Designing a nanobody against a Bifidobacterium DUF600 family protein

How can a binder cover a surface where greasy side chains lie beside acidic ones? Nonpolar groups favor burial, while carboxylates give up water only at a cost. This site, on a DUF600 family protein from Bifidobacterium, presents both.

Target sequence: MNDIEMVQGIFPIIAQRLPKNWQRMVFRASYGEDAYSMEYYVRKSNGVFIQCFEMPGVKEDNLLSDFVTMDKMIEGYRRSLDKKDLWWRMTLAVNADGTFKVDYDYDQIEEADDTWEARYLK

Starting nanobody: DVQLVESGGGLVHPGGSLRLSCAASGRTSSIIEMGWFRQAPGKDREFVAAILRSLPYTYYADSVQGRFTISRDNDKNSVYLQMNSLKPEDTAVYYCAAAVRFIVSRRAGDWDYWGRGTQVTVSS

Backbone model:
């Protein structure tokens, strides 16, 4: 399995929750030895990003179930990687026009959330 | 702006049981997950158990699996730790923790809010 197949598995799960007229979605997953975490943000035409748990009309239990399901897909892909390709963080940005980008970070960095947000939440 | 208060600690003989409680107050609507850690004298704080607020999903440290059960009462913004078959090795200060984002983590540094702790002593 390549990373495009992994993205094709997880994006529909996210997309079903996105508000009508969403313009950009940015998803972040981080993996460590004893931990993983996930979150995403969505922006509409007003330019303001909303954190996934603050989306109107979306129930928390559905989002948590989505994340548990997406972990299985992402972890399945990560287990297939050679040591040199093993990333600790993945960022997926998808625009409403169908363009997308997947970025990986390979050296675990104690990076402040402000730096990541400045790069991606535009 | 989230406060966590533990209760239910005490002294118990090996093989006994205790039930810990943790009540959250303040900005509780932001809490996604609650859990328990413990710290014995001279040791690092270690993970015990965690539960998601809105999904029946729990995970445990290997050392307590099958003996401890975490549960929640969302109406009271509370979590509980039922501790059975207690051993002297379970002696520690038990800390309640909360997270305001989705994590699955046994690392104390990933948790956002902490209580002051409650002492559990299992006398040998």
């Amino acid at each position: 399995m390549n990373d495009i197949e992994m993205v094709q598995g997880i994006f529909p799960i996210i997309a079903q929750r996105l508000p009508k007229n969403w313009q950009r979605m940015v998803f972040r997953a981080s993996y460590g030895e004893d931990a993983y975490s996930m979150e995403y943000y969505v922006r509409k035409s007003n330019g303001v990003f909303i954190q996934c748990f603050e989306m109107p009309g979306v129930k928390e239990d559905n989002l948590l179930s989505d994340f548990v399901t997406m972990d299985k897909m992402i972890e399945g892909y990560r287990r297939s990687l050679d040591k040199k390709d093993l990333w600790w963080r993945m960022t997926l940005a998808v625009n409403a026009d169908g363009t997308f980008k997947v970025d990986y970070d390979y050296d675990q960095i104690e990076e402040a959330d402000d730096t990541w947000e400045a790069r991606y939440l535009k | 702006d989230v406060q966590l208060v533990e209760s239910g600690g005490g002294l118990v003989h090996p093989g006994g049981s205790l039930r810990l409680s943790c009540a959250a107050s303040g900005r509780t609507s932001s809490i996604i997950e609650m859990g328990w850690f413990r710290q014995a004298p001279g040791k690092d704080r270690e993970f015990v158990a965690a539960i998601l607020r809105s999904l029946p999903y729990t995970y445990y440290a290997d050392s307590v699996q099958g003996r401890f059960t975490i549960s929640r009462d969302n109406d009271k913004n509370s979590v509980y730790l039922q501790m059975n078959s207690l051993k002297p090795e379970d002696t520690a200060v038990y800390y309640c923790a909360a997270a305001v984002r989705f994590i699955v983590s046994r690392r104390a540094g990933d948790w956002d809010y902490w209580g002051r702790g409650t002492q559990v002593t299992v006398s040998s």

All structures and binding effects here are computed, and none is measured. Numbering runs sequentially along each chain rather than following an antibody scheme. Each variant carries substitutions in the nanobody and is compared with the incumbent, the best design so far.

Variant 1. Problem: What follows from combining S54Q in CDR2 with R106I and D110Y in CDR3? Solution: The variant is expected to be a much weaker binder. In the incumbent, Ser54 hydrogen-bonds to target Glu60, Arg106 makes a backbone hydrogen bond with target Asp34, and Asp110 grazes target Ala35. The variant cannot be placed reliably, and no single substitution can be blamed.

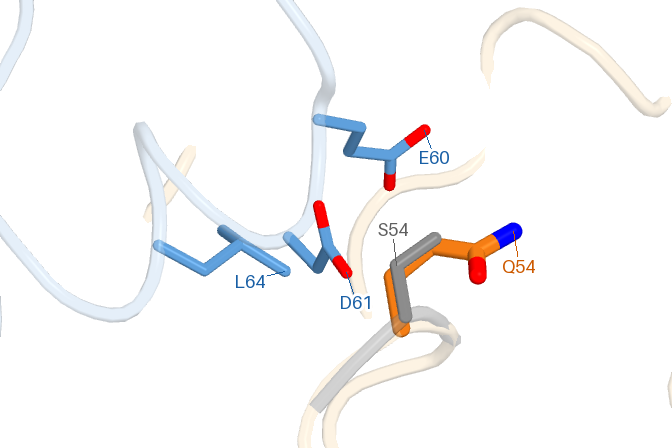
S54Q near target Glu60, Asp61 and Leu64, with the old side chain gray, the new one orange and target residues blue. In every panel, a dashed line is a polar contact in that particular model; only those that persist from model to model count as bonds in the text.

Variant 2. Problem: What does S54G do alone? Solution: It is predicted to bind far more weakly. Ser54 nestles against target Glu60 and Asp61, and its hydroxyl suits a carboxylate partner. Glycine removes that group and may loosen the loop, though the new pose is too uncertain to confirm this.

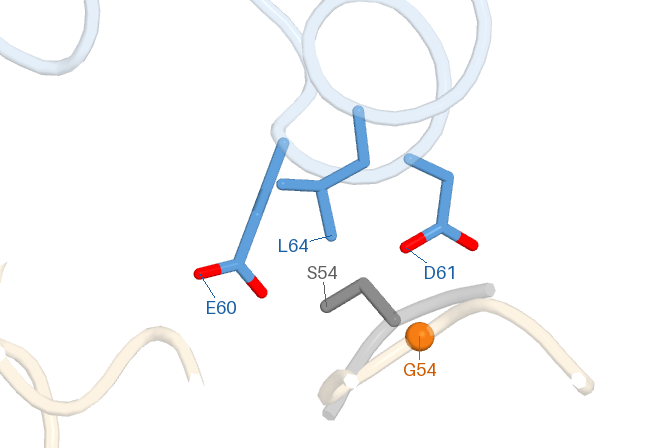
S54G near target Glu60, Asp61 and Leu64.

Variant 3. Problem: How does R53E, a charge reversal in CDR2, fare? Solution: A weaker binder is expected. Arg53 forms a salt bridge with target Glu60. No dependable pose emerges, but glutamate would presumably turn that attraction into repulsion.

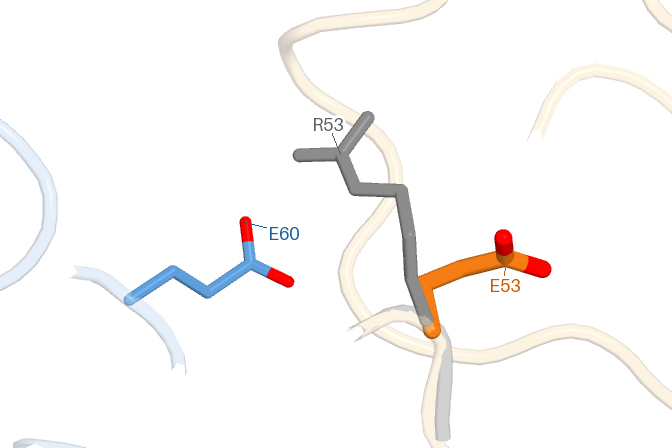
R53E near target Glu60.

Variant 4. Problem: What is the effect of S30R in CDR1? Solution: Predicted binding is about the same, and the incumbent stays. Neither serine nor arginine steadily touches the target, so the added charge seems to find no partner.

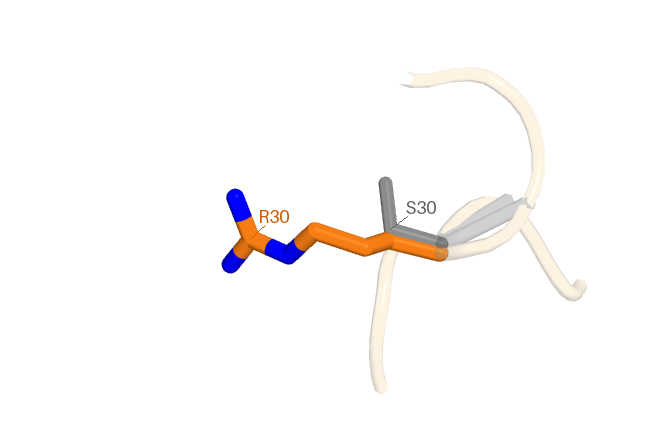
S30R, with no target residue close enough to draw.

Variant 5. Problem: What happens with L55S in CDR2? Solution: This variant is predicted to bind much more weakly. Leu55 rests on Leu64 and Ser65 of the target helix. Small, polar serine probably leaves that leucine poorly covered, although the modelled arrangement is unreliable.

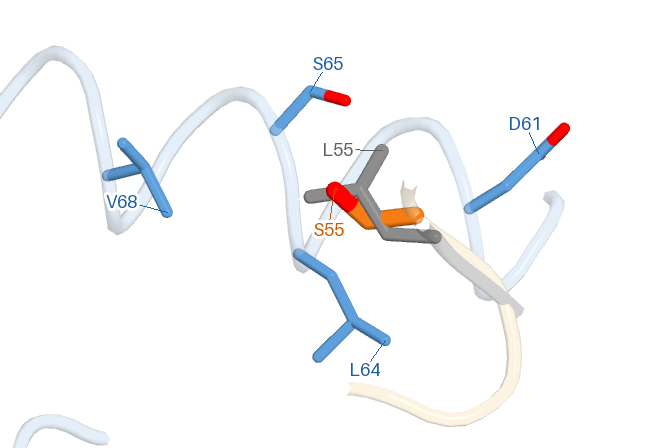
L55S near target Asp61, Leu64, Ser65 and Val68.

Variant 6. Problem: How does R106Y affect CDR3? Solution: The variant is expected to be a weaker binder, and its placement is uncertain. Arg106 bonds to target Asp34 through the backbone, which tyrosine could also do. That contact therefore does not explain the loss, but a positive charge may help beside this acidic loop.

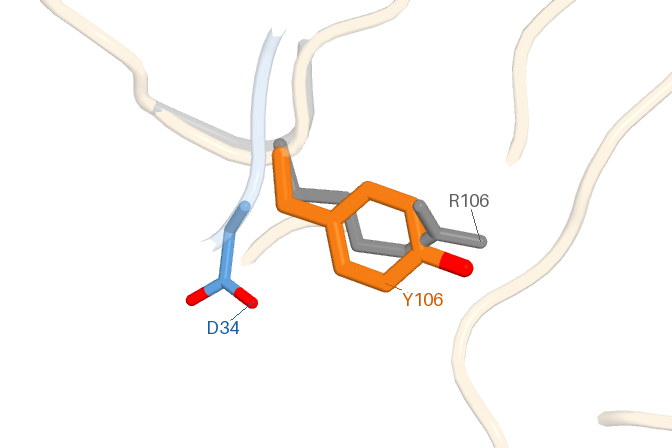
R106Y near target Asp34.

Variant 7. Problem: What if R53Y and S54R in CDR2 accompany V104F in CDR3? Solution: Far weaker binding is predicted, with no trustworthy pose. The substitutions replace both polar partners of target Glu60 and enlarge Val104, which lies against target Tyr36 and bonds to its backbone. Lost pairing or crowding could be responsible.

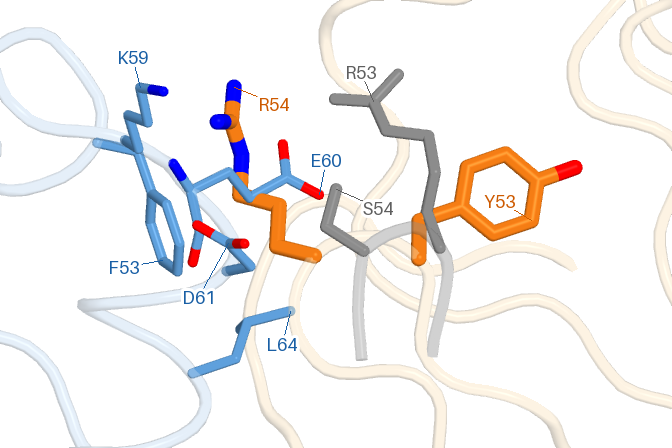
S54R and R53Y laid onto the earlier design's pose, near target Phe53, Lys59, Glu60, Asp61 and Leu64.

Variant 8. Problem: What comes of F102L, V104Y and R107V, all in CDR3? Solution: Together they are expected to make a much weaker binder. In the incumbent, Phe102 fits among target Tyr36, Leu64, Phe67 and Val68, Val104 meets Tyr36, and Arg107 brushes Ala35. Leucine may underfill the hydrophobic patch, or tyrosine may crowd it, but the uncertain pose settles neither possibility.

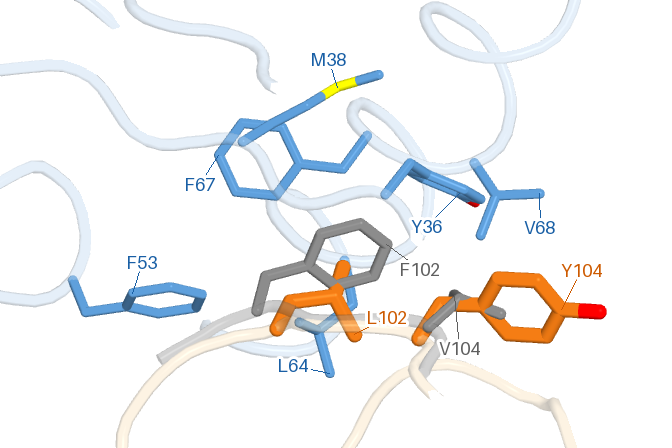
F102L and V104Y laid onto the earlier design's pose, near target Tyr36, Met38, Phe53, Leu64, Phe67 and Val68.

Variant 9. Problem: What does P56D do in CDR2? Solution: The variant is predicted to bind more tightly and becomes the incumbent. Neither residue holds a steady contact with the target, so contacts do not explain the gain. Replacing the rigid proline may let the loop settle differently.

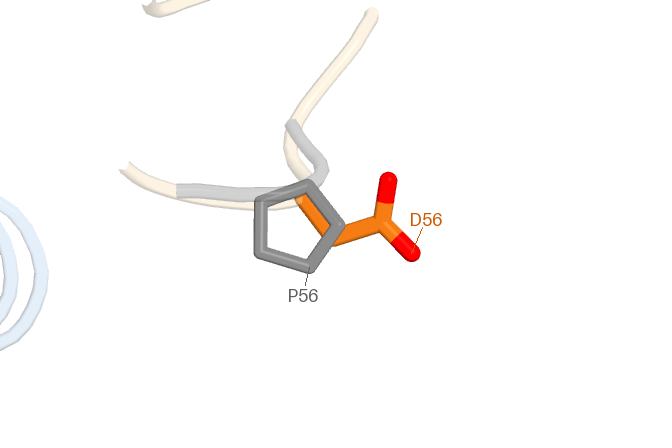
P56D, with no target residue close enough to draw.

Variant 10. Problem: How does L55I, an exchange of isomers, turn out? Solution: A much stronger binder is expected, and the substitution is carried forward. Leucine touches target Leu64 and Ser65, whereas isoleucine touches Asp61 and Leu64. Alongside the serine result, this suggests that the position needs hydrophobic bulk, and that branching nearer the backbone fits the helix better.

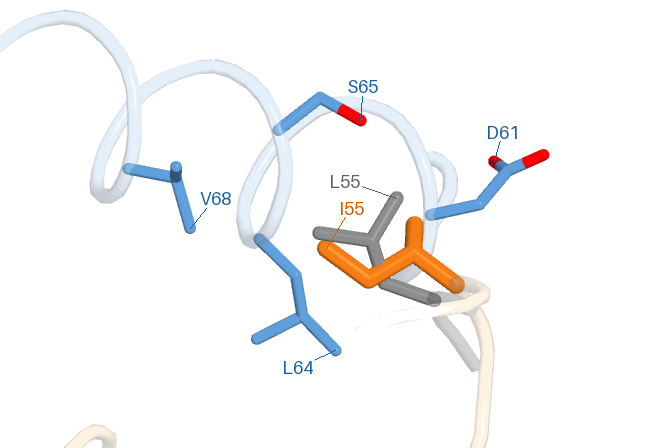
L55I near target Asp61, Leu64, Ser65 and Val68.

Variant 11. Problem: What does S54R do alone in this incumbent? Solution: It is predicted to bind far more weakly. Arginine lies against target Glu60, Asp61 and Leu64, but loses serine's hydrogen bond to Glu60 and forms no salt bridge. Considering glycine and glutamine too, the position seems to need a short hydrogen-bond donor.

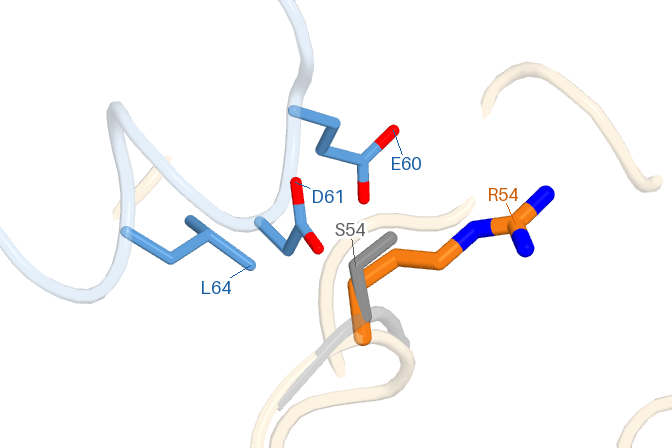
S54R near target Glu60, Asp61 and Leu64.

Variant 12. Problem: What changes with R107N in CDR3? Solution: Expected binding is essentially unchanged, so Arg107 stays. Arginine leans on target Ala35, while asparagine only skims Asp34 and Ala35. This contact apparently contributes little.

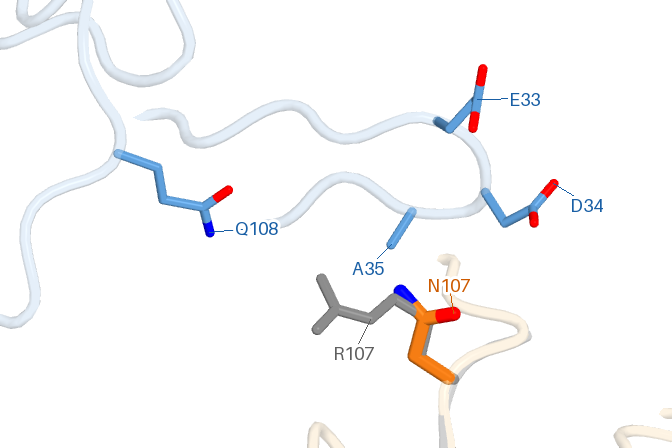
R107N near target Glu33, Asp34, Ala35 and Gln108.

Variant 13. Problem: How does I31V in CDR1 combine with R101N and V104I in CDR3? Solution: The combination is predicted to bind more weakly. Position 31 loses a faint contact with target Glu60, and position 101 loses its hydrogen bond to target Ser37. Ile104 preserves valine's contacts with target Tyr36. Phe102 gains target Phe53, but Arg106 and Arg107 no longer rest against target Asp34 and Ala35, respectively. The losses plausibly outweigh the gain, though no substitution is isolated.

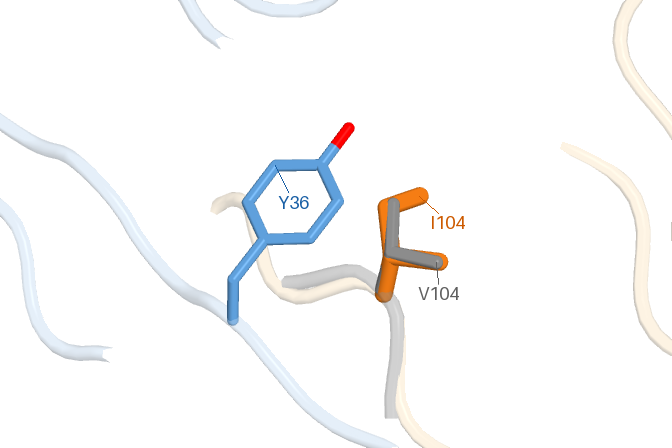
V104I near target Tyr36.

Variant 14. Problem: What results from E33G in CDR1 with A99V and A108P in CDR3? Solution: The variant is expected to be a stronger binder, and all three substitutions are kept. None of these positions steadily contacts the target, before or after. Elsewhere, Phe102 reaches target Phe53 and Arg107 leaves target Ala35. The group may reshape the loops, but the Phe53 contact also appears in variant 13 and cannot alone explain the gain.

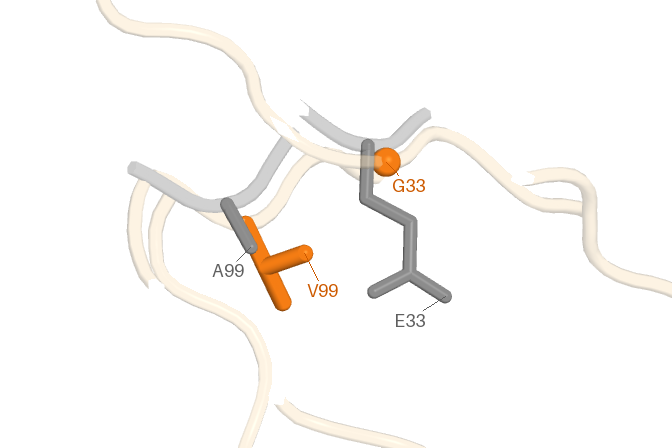
E33G and A99V, with no target residue close enough to draw.

Variant 15. Problem: What is the consequence of Y57R in CDR2? Solution: The variant is predicted to bind much more weakly. Like tyrosine, arginine touches target Val68, but it brings a positive charge near target Lys72. Leu52 also loses target Leu64, and Phe102 loses Val68. Repulsion and disturbed hydrophobic packing are likely causes.

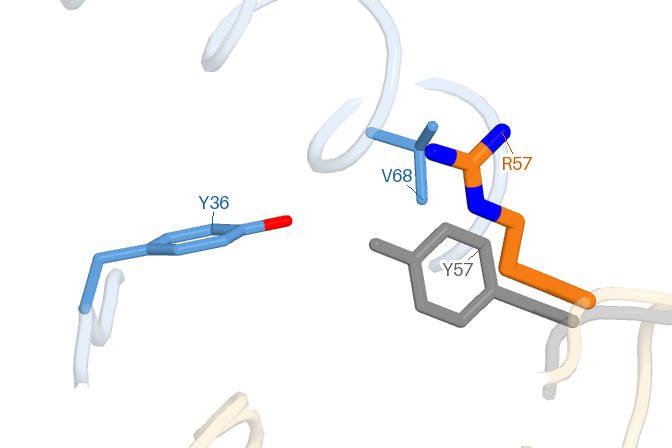
Y57R near target Tyr36 and Val68.

The best design is variant 14, carrying E33G, L55I, P56D, A99V and A108P. It has a confidently modelled interface and is predicted to bind far more tightly than the starting nanobody.

Final sequence: DVQLVESGGGLVHPGGSLRLSCAASGRTSSIIGMGWFRQAPGKDREFVAAILRSIDYTYYADSVQGRFTISRDNDKNSVYLQMNSLKPEDTAVYYCAAVVRFIVSRRPGDWDYWGRGTQVTVSS

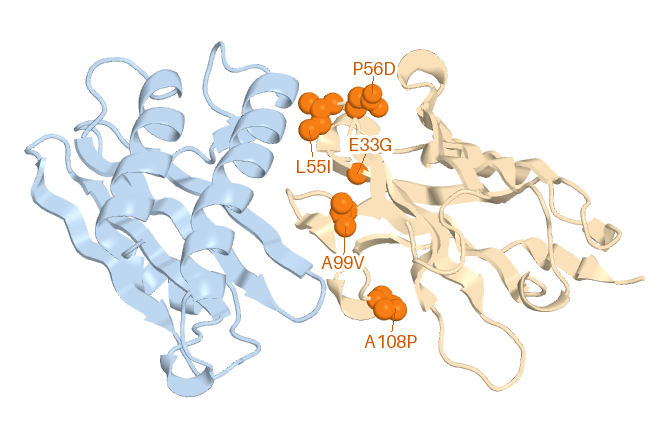
The final complex, with the target pale blue, the binder pale orange and side chains that differ from the start as orange spheres.

What does this target want? The predictions favor hydrophobic cover around its Leu64, supplied by nanobody Ile32, Leu52, Ile55 and Phe102, with Tyr57 over target Val68. Phe102 also spans target Tyr36, Met38, Phe53, Phe67 and Val68. Target Glu60 is best served by a positive side chain at nanobody position 53 and a small hydroxyl at 54. In CDR3, Phe102, Val104 and Arg106 make backbone hydrogen bonds to target Met38, Tyr36 and Asp34, respectively, and arginine is preferred to tyrosine at 106.

The predictions disfavor an acid at nanobody position 53, glycine or long side chains at 54, a small polar residue at 55 and a positive charge at 57. Aromatics at 104 are doubtful, though they appear only in combinations. Loop positions that do not touch the target also merit attention, since some substitutions there improve predicted binding.